A phenylalanine in one of the target's loops sits at the heart of this site, with the antibody's CDR-H2 against it and CDR-H3 hydrogen-bonded to its backbone. The target is a Cupin 2 conserved barrel domain-containing protein from leotiomyceta, possibly just one domain of it, and the binder is an antibody Fv.

Target sequence: MESPPDVGVVFDHGSRITHGDAANVKKPFDAVALTMHELSPSTDYRLPRHIHMSIDTTRLVDERIMILHGVGLVEMAGEVFAVAPGSLVTTVGGVPHTFTACPAGVRLPHGIVSTGTFTMVYEYEEPTSFFPTKSTTVVKNAADYEPWEGSLDEIKFPKLTAGEVSRKGE

Starting design: VH: EVQLQQSGPELVKPGASVKISCKTSGYTFTDYNMYWVKQSHGKSLEWIGGIYLIQNQISYNQNFKGKATLTVDRSSSTAYMELRSLTSEDSAVYYCARGRIGYLFPMDHWGQGTSVTVSS VL: DIVMTQSQKFMSTSVGDRVSVTCKASQNVYKFLAWYQQKPGQSPKALIYSASKRYSGVPDRFTGSGSGTDFTLTISNVQSEDLAEYFCQQSRGAPTTFGGGTKLEIK

A model of the two together, with the target as the first chain:
């Protein structure tokens, strides 16, 4: 697990995680939903791994996410990163991804300590839904998507302790 | 196994409001969208709206904006629909139904239905 | 709104027969079409999604076909318990809409 980089991460598949002055937003957000994600016994919020496709399932759909408060964990094509306020996550269509709140007590650069919650805003390139997948491999064409018909619990973000998150960051 | 248990029949006067409950069990509440459907007197089905739990979104059929209000209680895995300013046109059977995330609208399990009768 | 039309409101058949229920969409819904069975006095039961995919527990005598605007639910080897009304639903866009239903009677 990696802390948010000062200069950002650009993946081979074109997705990005950027933070602070390194964030490069090429267009403004023009469709926004504010969602609070919180990790606790009663709200154990963990998304199933998924991709986004157009409603008619013919196109892969990009997503942009900005972290406003708290710390989240993102899995992007099988790799896990911590994302702090001011982080921008751009997910290229077809890249399997999921989120959860970072457990409380994890230390990050610049004096940030996770609280067990985070808030984010997000936007899709076009209308979409959640398309569950067991695979962490990038789906390159919408026609290649294999629907996951099994239990969604099998593909939810793993529960992690603060100790587990901190060790991976070292 | 999967159960969507709706509250019992309602006999009400015009102008009143009713709140129908849909208590769920046997599955993870947030893995599914929750929909409400109206079936008038032996007629077709009409979608009222849906709560997209994982996205924290509510969407209404335009025909039911102002008539229906959809809410959930996540701690009890229960969905609610309130119908207000009832008229005889609102007499129908109302269903809750779930649809797995990953599919936009298909409804794989339905509640038993709640009959609402509006009479003076 | 996308209008779903089931032109046959009633159909009569016999045990062992093959019957087809048709559904037409007012615009392209691709494969986003579902079928439901509603027996007298009961709530709807899901049969088919994505035009042709059966839900678990649905007998294989129920088959869905079609894409675009024209869809068919075929019931082969009709059984007495298939007495019901059958509805199609477009799942392409909001508001999701249903056909008017086709009542299947068994002689």

All structures and binding outcomes here are computational estimates, and none has been measured. Numbering runs sequentially along each chain rather than following an antibody scheme. Binder residues are marked VH or VL, and unmarked residues belong to the target. Each variant is built on and compared with the reference, the best design so far.

## Variant 1: VH I54→L + R100→S

VH I54 lies against target L47, P48 and F130, and its backbone hydrogen-bonds to Y45. In CDR-H3, VH R100 bonds to the backbone of W148, E149 and G150 and contacts L152.

Predicted affinity decreases, so the starting design remains the reference. The variant has no reliable pose to inspect. Serine probably cannot span the backbone that arginine reaches, but the reshaped side chain at VH 54 may also contribute.

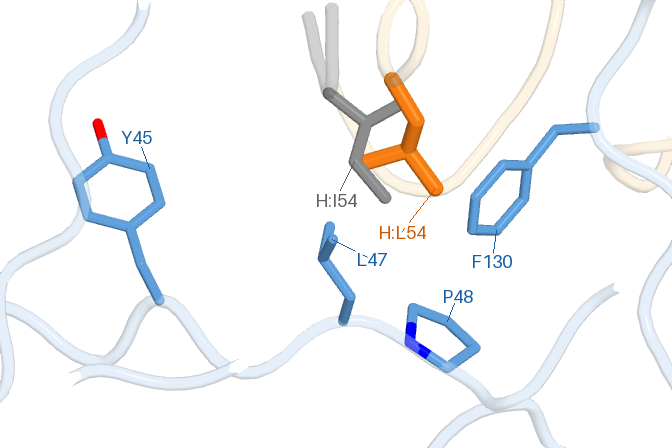
VH I54→L near target Y45, L47, P48 and F130, with the old side chain gray, the new one orange and target residues blue. In every panel, a dashed line is a polar contact in that particular model; the text goes by what most predictions agree on, which may be fewer bonds.

## Variant 2: VH Q55→A

VH Q55, in CDR-H2, rests against target F130. Replacing it with alanine is strongly favored by the calculation, and this becomes the reference.

The pose shifts, and VH A55 nestles against Y124, S129 and F130. VH N33 gains a hydrogen bond to S129, while VH Y52 now meets target I55 and S129. VH D31 loses both a salt bridge to K156 and a like-charge approach to D153. The likely explanation is that a methyl group lets CDR-H2 settle where glutamine does not fit.

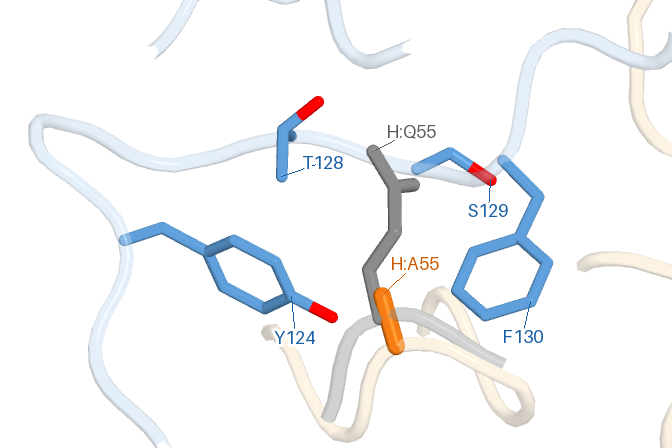
VH Q55→A beside target Y124, T128, S129 and F130, with the old binder laid onto the new pose.

## Variant 3: VH A55→L

Leucine replaces the alanine that touches target Y124, S129 and F130. Predicted affinity decreases sharply.

VH L55 contacts T128 in place of Y124. The bond from VH N33 to S129 disappears, as do the contacts of VH I54 with P48 and VH Q57 with T128. Since glutamine also fares much worse than alanine, size looks more important here than polarity.

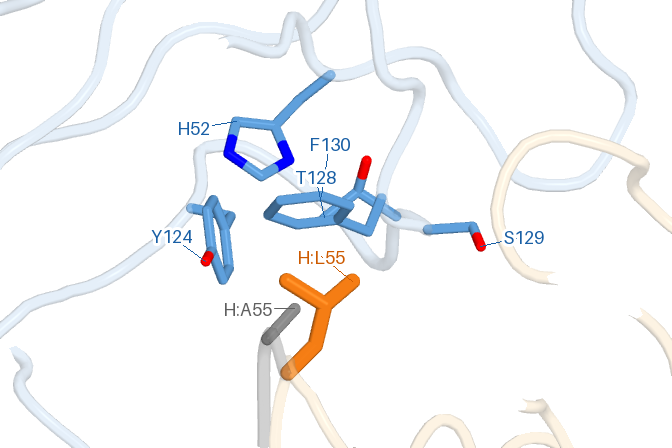
VH A55→L among target H52, Y124, T128, S129 and F130.

## Variant 4: VH I101→L

In CDR-H3, VH I101 contacts target P132 and L152. Swapping it for its isomer leaves predicted affinity essentially unchanged, and the reference stays.

VH L101 keeps only P132. VH R100 loses its bond to G150 and its contact with L152, and VH G102 loses its backbone bond to F130. These losses do not explain the even result, though they suggest that those interactions are dispensable.

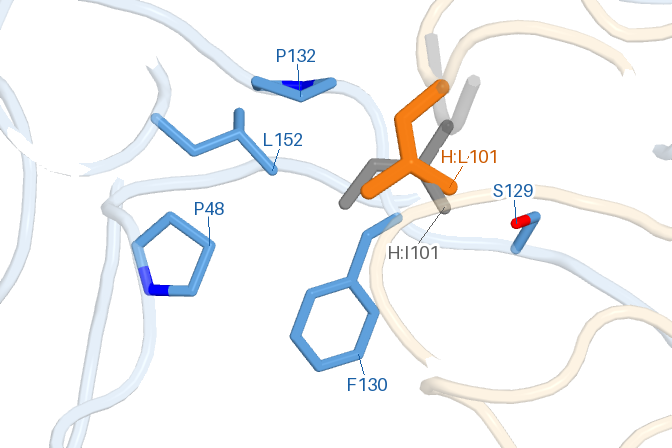
VH I101→L with target F130, P132 and L152.

## Variant 5: VH Y103→F + VL R92→K

VH Y103 lies on target P147 and E149, while VL R92, in CDR-L3, hydrogen-bonds to T57 and the backbone of D56. The calculation has no real preference, so neither substitution is kept.

VH F103 preserves the ring contacts, suggesting that the hydroxyl matters little. VL K92 only grazes D56 and T57, and VH L104 loses F131, with no evident net cost.

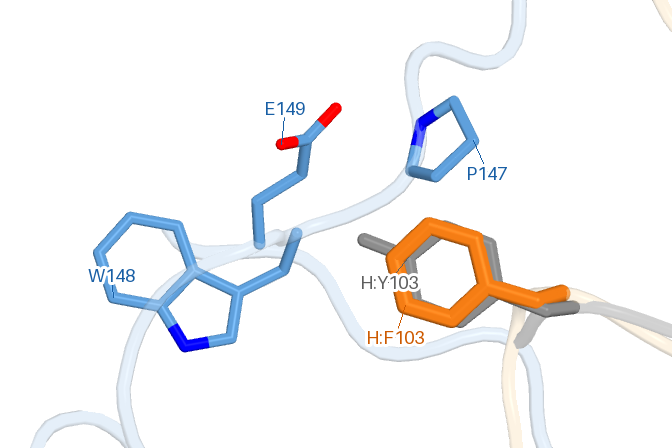
VH Y103→F beside target P147, W148 and E149.

## Variant 6: VH Y103→K + F105→I

Both substitutions remove CDR-H3 rings: VH Y103 from target P147 and E149, and VH F105 from target I55. The pair is heavily disfavored by the calculation.

No dependable pose emerges. Lysine could in principle pair with E149, but losing broad aromatic surfaces plausibly outweighs that. Either substitution could be responsible.

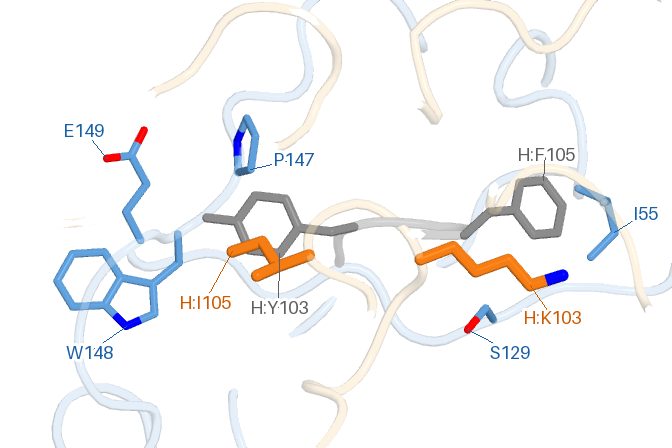
VH Y103→K + F105→I near target I55, P147 and E149.

## Variant 7: VH A55→Y + VL Y49→N

VH A55 sits against target Y124, S129 and F130, whereas the framework residue VL Y49 just brushes E149. There is a large decrease in predicted affinity.

The model cannot place this variant with confidence. Crowding by tyrosine would fit the leucine result at VH 55, although the VL substitution is not tested separately.

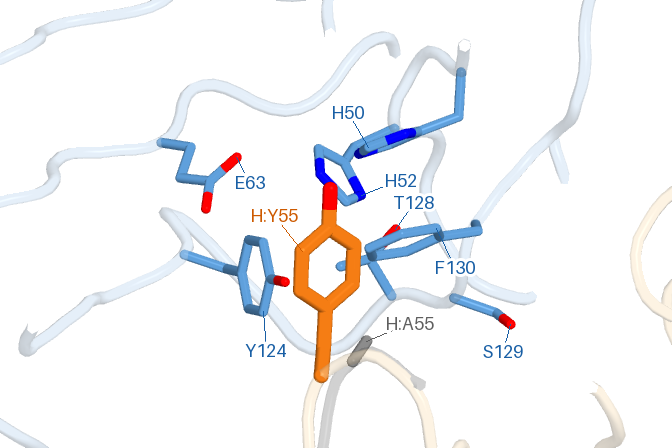
VH A55→Y near target H50, H52, E63, Y124 and F130, with the variant laid onto the earlier design's pose.

## Variant 8: VH I101→L + L104→P

VH I101 touches target P132 and L152, and VH L104 touches target I55, T57 and F131. Predicted affinity increases, and both substitutions join VH A55 in the new reference.

VH L101 holds P132, and VH P104 holds T57 and F131. VH R100 gives up L152 and its bonds to W148 and G150. Because VH I101→L alone is neutral, the proline probably supplies the gain, at least alongside that leucine. The contacts do not account for it, but proline restricts the backbone and may steady CDR-H3 in a suitable shape.

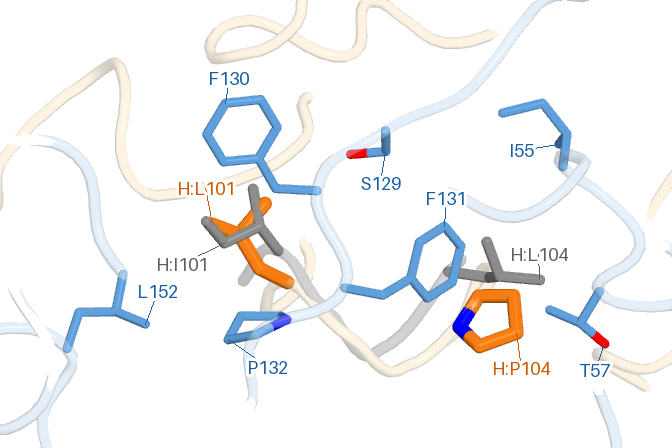
VH I101→L + L104→P with target I55, T57, F131, P132 and L152.

## Variant 9: VH Q57→K

VH Q57, in CDR-H2, leans on target Y124 and T128. Lysine here is strongly disfavored by the calculation.

It finds no consistent partner, and the pose moves. VH N33 loses S129, VH Y52 loses target I55 and S129, and VH D31 again approaches the like-charged D153. Much of the rearrangement in variant 2 is undone, perhaps because this patch suits a neutral amide better than an unpaired charge.

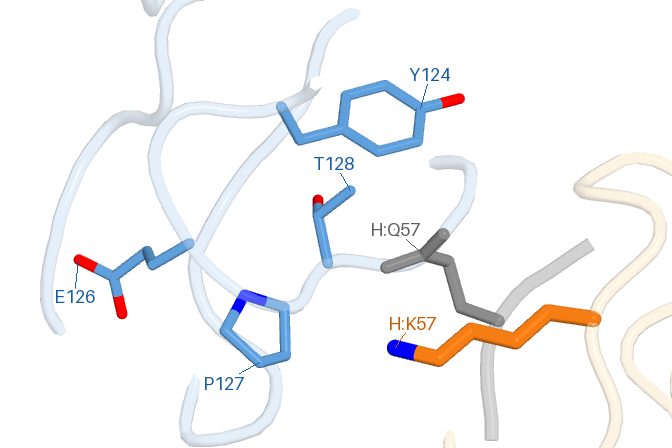
VH Q57→K beside target Y124, E126, P127 and T128.

## Variant 10: VH A55→I + F105→L

VH A55 contacts target Y124, S129 and F130, and VH F105 covers target I55. With both replaced, predicted affinity decreases.

VH I55 adds T128 and a backbone hydrogen bond to Y122. However, VH I54 trades P48 for L47, VH Q57 loses T128, and VL R92 loses its bond to D56. VH L105 hardly reaches target I55. Extra bulk in CDR-H2 and thinner packing from CDR-H3 are both plausible causes.

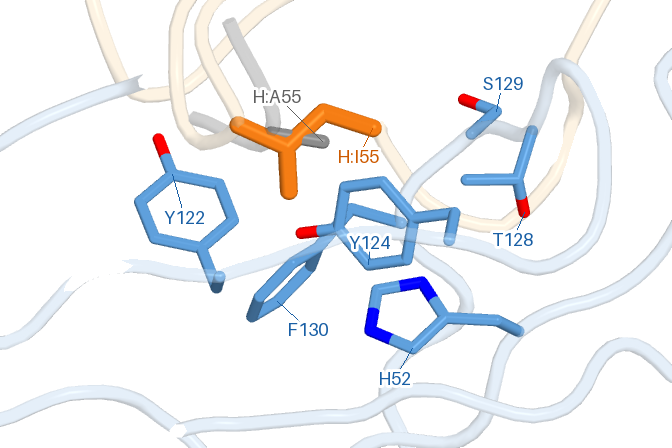
VH A55→I among target Y122, Y124, T128, S129 and F130.

## Variant 11: VH G102→L + F105→Y

VH G102 skims target F130, F131, P132, Y145 and P147, while VH F105 rests on target I55. This combination is disfavored by a wide margin in the calculation.

Its pose is too uncertain to read. A glycine so closely surrounded probably has no room for a leucine side chain, though the added hydroxyl at VH 105 cannot be ruled out.

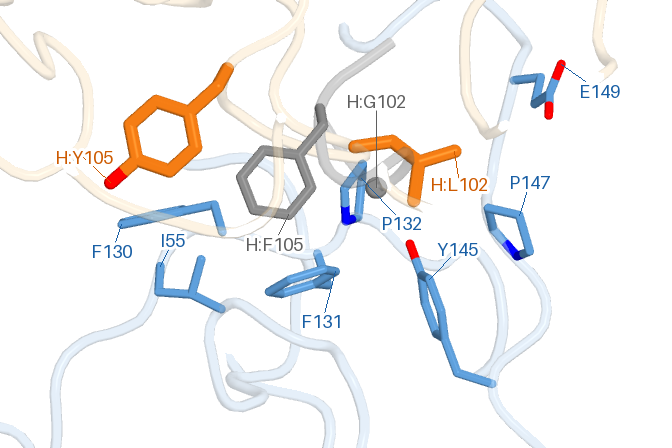
VH G102→L + F105→Y with target I55, F130, F131, P132, Y145 and P147.

## Variant 12: VH I54→Y + Q57→L

VH I54 meets target P48 and F130, and VH Q57 meets Y124 and T128. Predicted affinity decreases for the pair.

Those contacts all survive, with VH Y54 adding L47 and VH L57 adding P127, so the contacts leave the result unexplained. Touching more residues need not mean fitting them better.

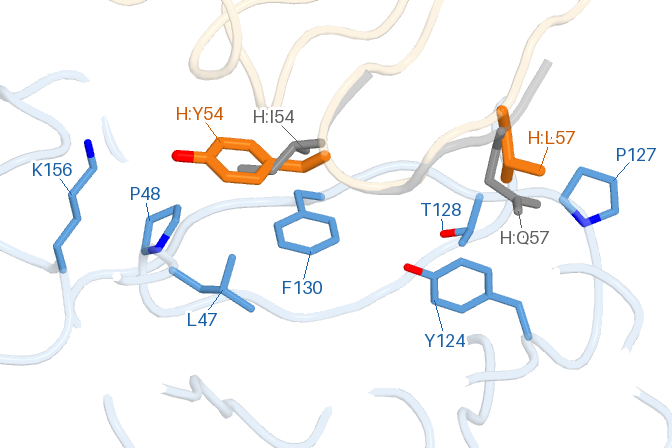
VH I54→Y + Q57→L near target L47, P48, Y124, P127, T128 and F130.

## Variant 13: VH L101→T + VL F32→Y

VH L101 lies against target P132, and VL F32, in CDR-L1, makes only glancing contact with T57. The result is a steep decrease in predicted affinity.

VH T101 touches F130 and P132, VL Y32 remains marginal, and VH I54 loses P48. Such modest changes hardly explain the drop. Each substitution introduces a hydroxyl, which could be costly if buried without a partner.

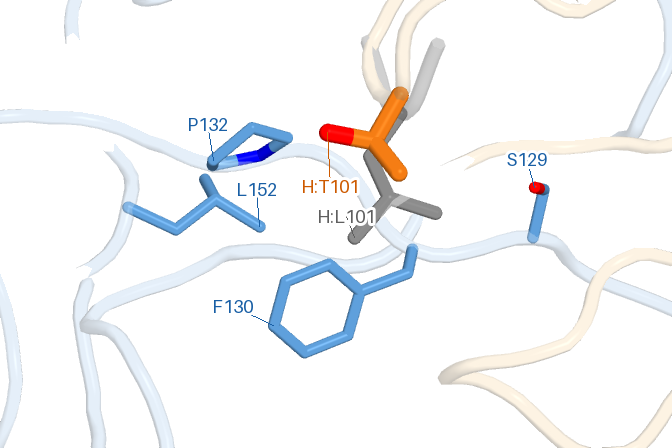
VH L101→T beside target S129, F130, P132 and L152.

## Variant 14: VH A55→D

Aspartate puts a charge where VH A55 meets target Y124, S129 and F130. It is strongly disfavored by the calculation.

VH D55 loses that packing and makes only a backbone hydrogen bond to Y122. VH N33 and VH Y52 lose their hold on S129, while VH I54 regains its starting contacts with Y45 and L47. Even a short carboxylate seems unable to sit where alanine does.

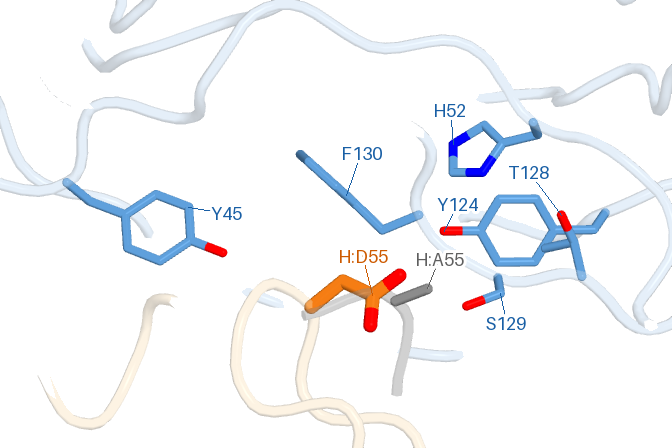
VH A55→D among target Y45, H52, Y124, S129 and F130.

## Variant 15: VH Y52→F + N56→S

VH Y52 contacts target I55 and S129, and VH N56 lies at the fringe of A33 and Y122. Predicted affinity holds about level, and the reference is retained.

VH F52 keeps the same packing, so the ring appears to be the useful part. VH S56 gains a hydrogen bond to Y122 while VL R92 loses its bond to D56, changes that may offset each other.

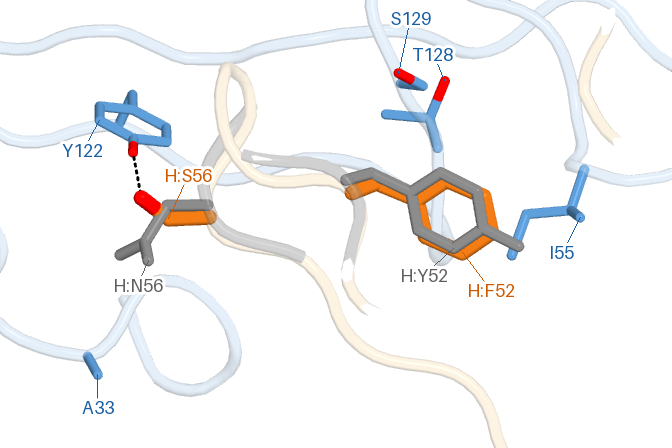
VH Y52→F + N56→S with target A33, I55, Y122 and S129.

## Variant 16: VH Y52→E + A55→K

Charged residues replace VH Y52, which touches target I55 and S129, and VH A55, which touches Y124, S129 and F130. The variant is disfavored by the calculation.

VH K55 forms a salt bridge with E63 and hydrogen bonds to Y122 and Y124, and VH E52 bonds to S129 and the F130 backbone. Meanwhile, VH N33 loses S129, VH Q57 loses T128 and VH P104 loses T57. The new bonds may not repay those losses and the cost of stripping water from charged groups.

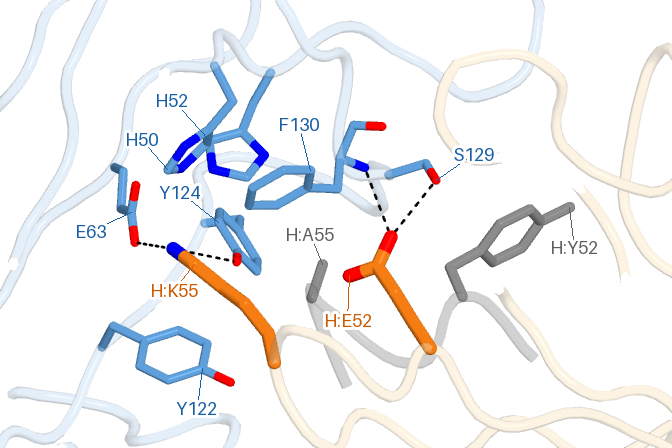
VH Y52→E + A55→K near target E63, Y122, Y124, S129 and F130.

## Variant 17: VH Y103→W

In the current reference, VH Y103 rests on target P147 and E149 and hydrogen-bonds to the latter. Tryptophan makes little difference to predicted affinity and is not adopted.

VH W103 keeps the packing without the hydrogen bond. Together with the phenylalanine variant, this suggests that an aromatic face matters more here than the bond.

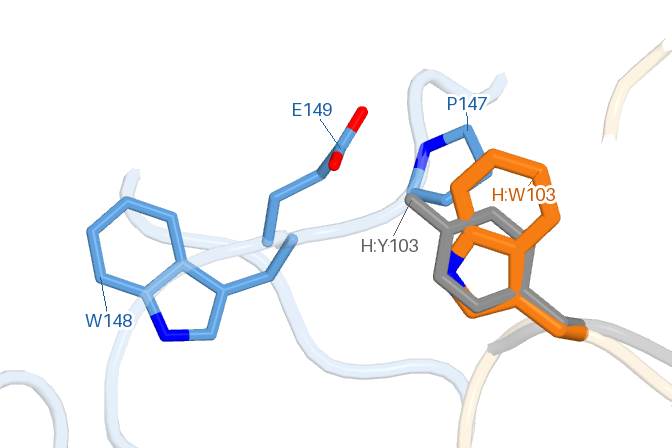
VH Y103→W beside target P147, W148 and E149.

## The resulting design

The best design overall is variant 8, which carries VH Q55→A + I101→L + L104→P. It is strongly favored over the start by the calculation, and its interface is modelled with confidence.

Final design: VH: EVQLQQSGPELVKPGASVKISCKTSGYTFTDYNMYWVKQSHGKSLEWIGGIYLIANQISYNQNFKGKATLTVDRSSSTAYMELRSLTSEDSAVYYCARGRLGYPFPMDHWGQGTSVTVSS VL: DIVMTQSQKFMSTSVGDRVSVTCKASQNVYKFLAWYQQKPGQSPKALIYSASKRYSGVPDRFTGSGSGTDFTLTISNVQSEDLAEYFCQQSRGAPTTFGGGTKLEIK

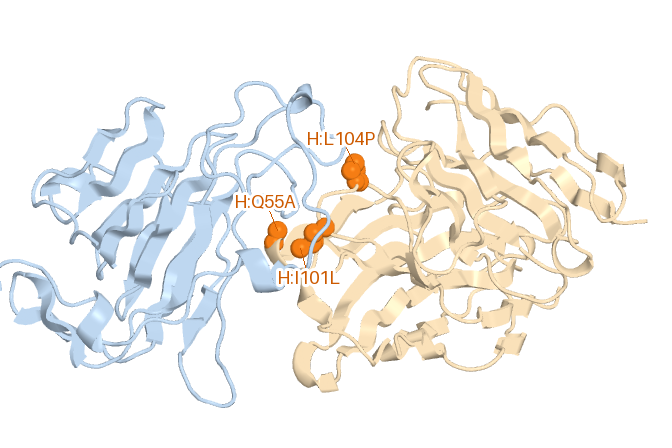
The whole final complex, with the target pale blue, the binder pale orange and side chains that differ from the start as orange spheres.

## What this target wants from a binder

Above all, the predictions favor a close fit of CDR-H2 against target Y124 and the T128–F130 loop. Alanine is the best residue tried at VH 55, apparently because it lets VH N33 bond to S129 and the VH 52 ring reach target I55. Around it, the favored design keeps isoleucine at VH 54 and neutral glutamine at VH 57.

In CDR-H3, the predictions favor leucine or isoleucine at VH 101 against P132, an aromatic ring at VH 103 against P147 and E149, and proline at VH 104 against T57 and F131. Glycine at VH 102 and phenylalanine at VH 105 look worth keeping, though that evidence comes only from paired substitutions. VL supplies polar contacts: VL Y49 hydrogen-bonds to E149, VL K53 forms a salt bridge with it, and VL R92, which seems to tolerate lysine, bonds to D56 and T57.

The calculations argue against bulk or charge at VH 55, lysine at VH 57 and, less certainly, removing the CDR-H3 rings. At this site, a small side chain that lets its neighbours settle is predicted to do better than a larger one that makes extra contacts of its own.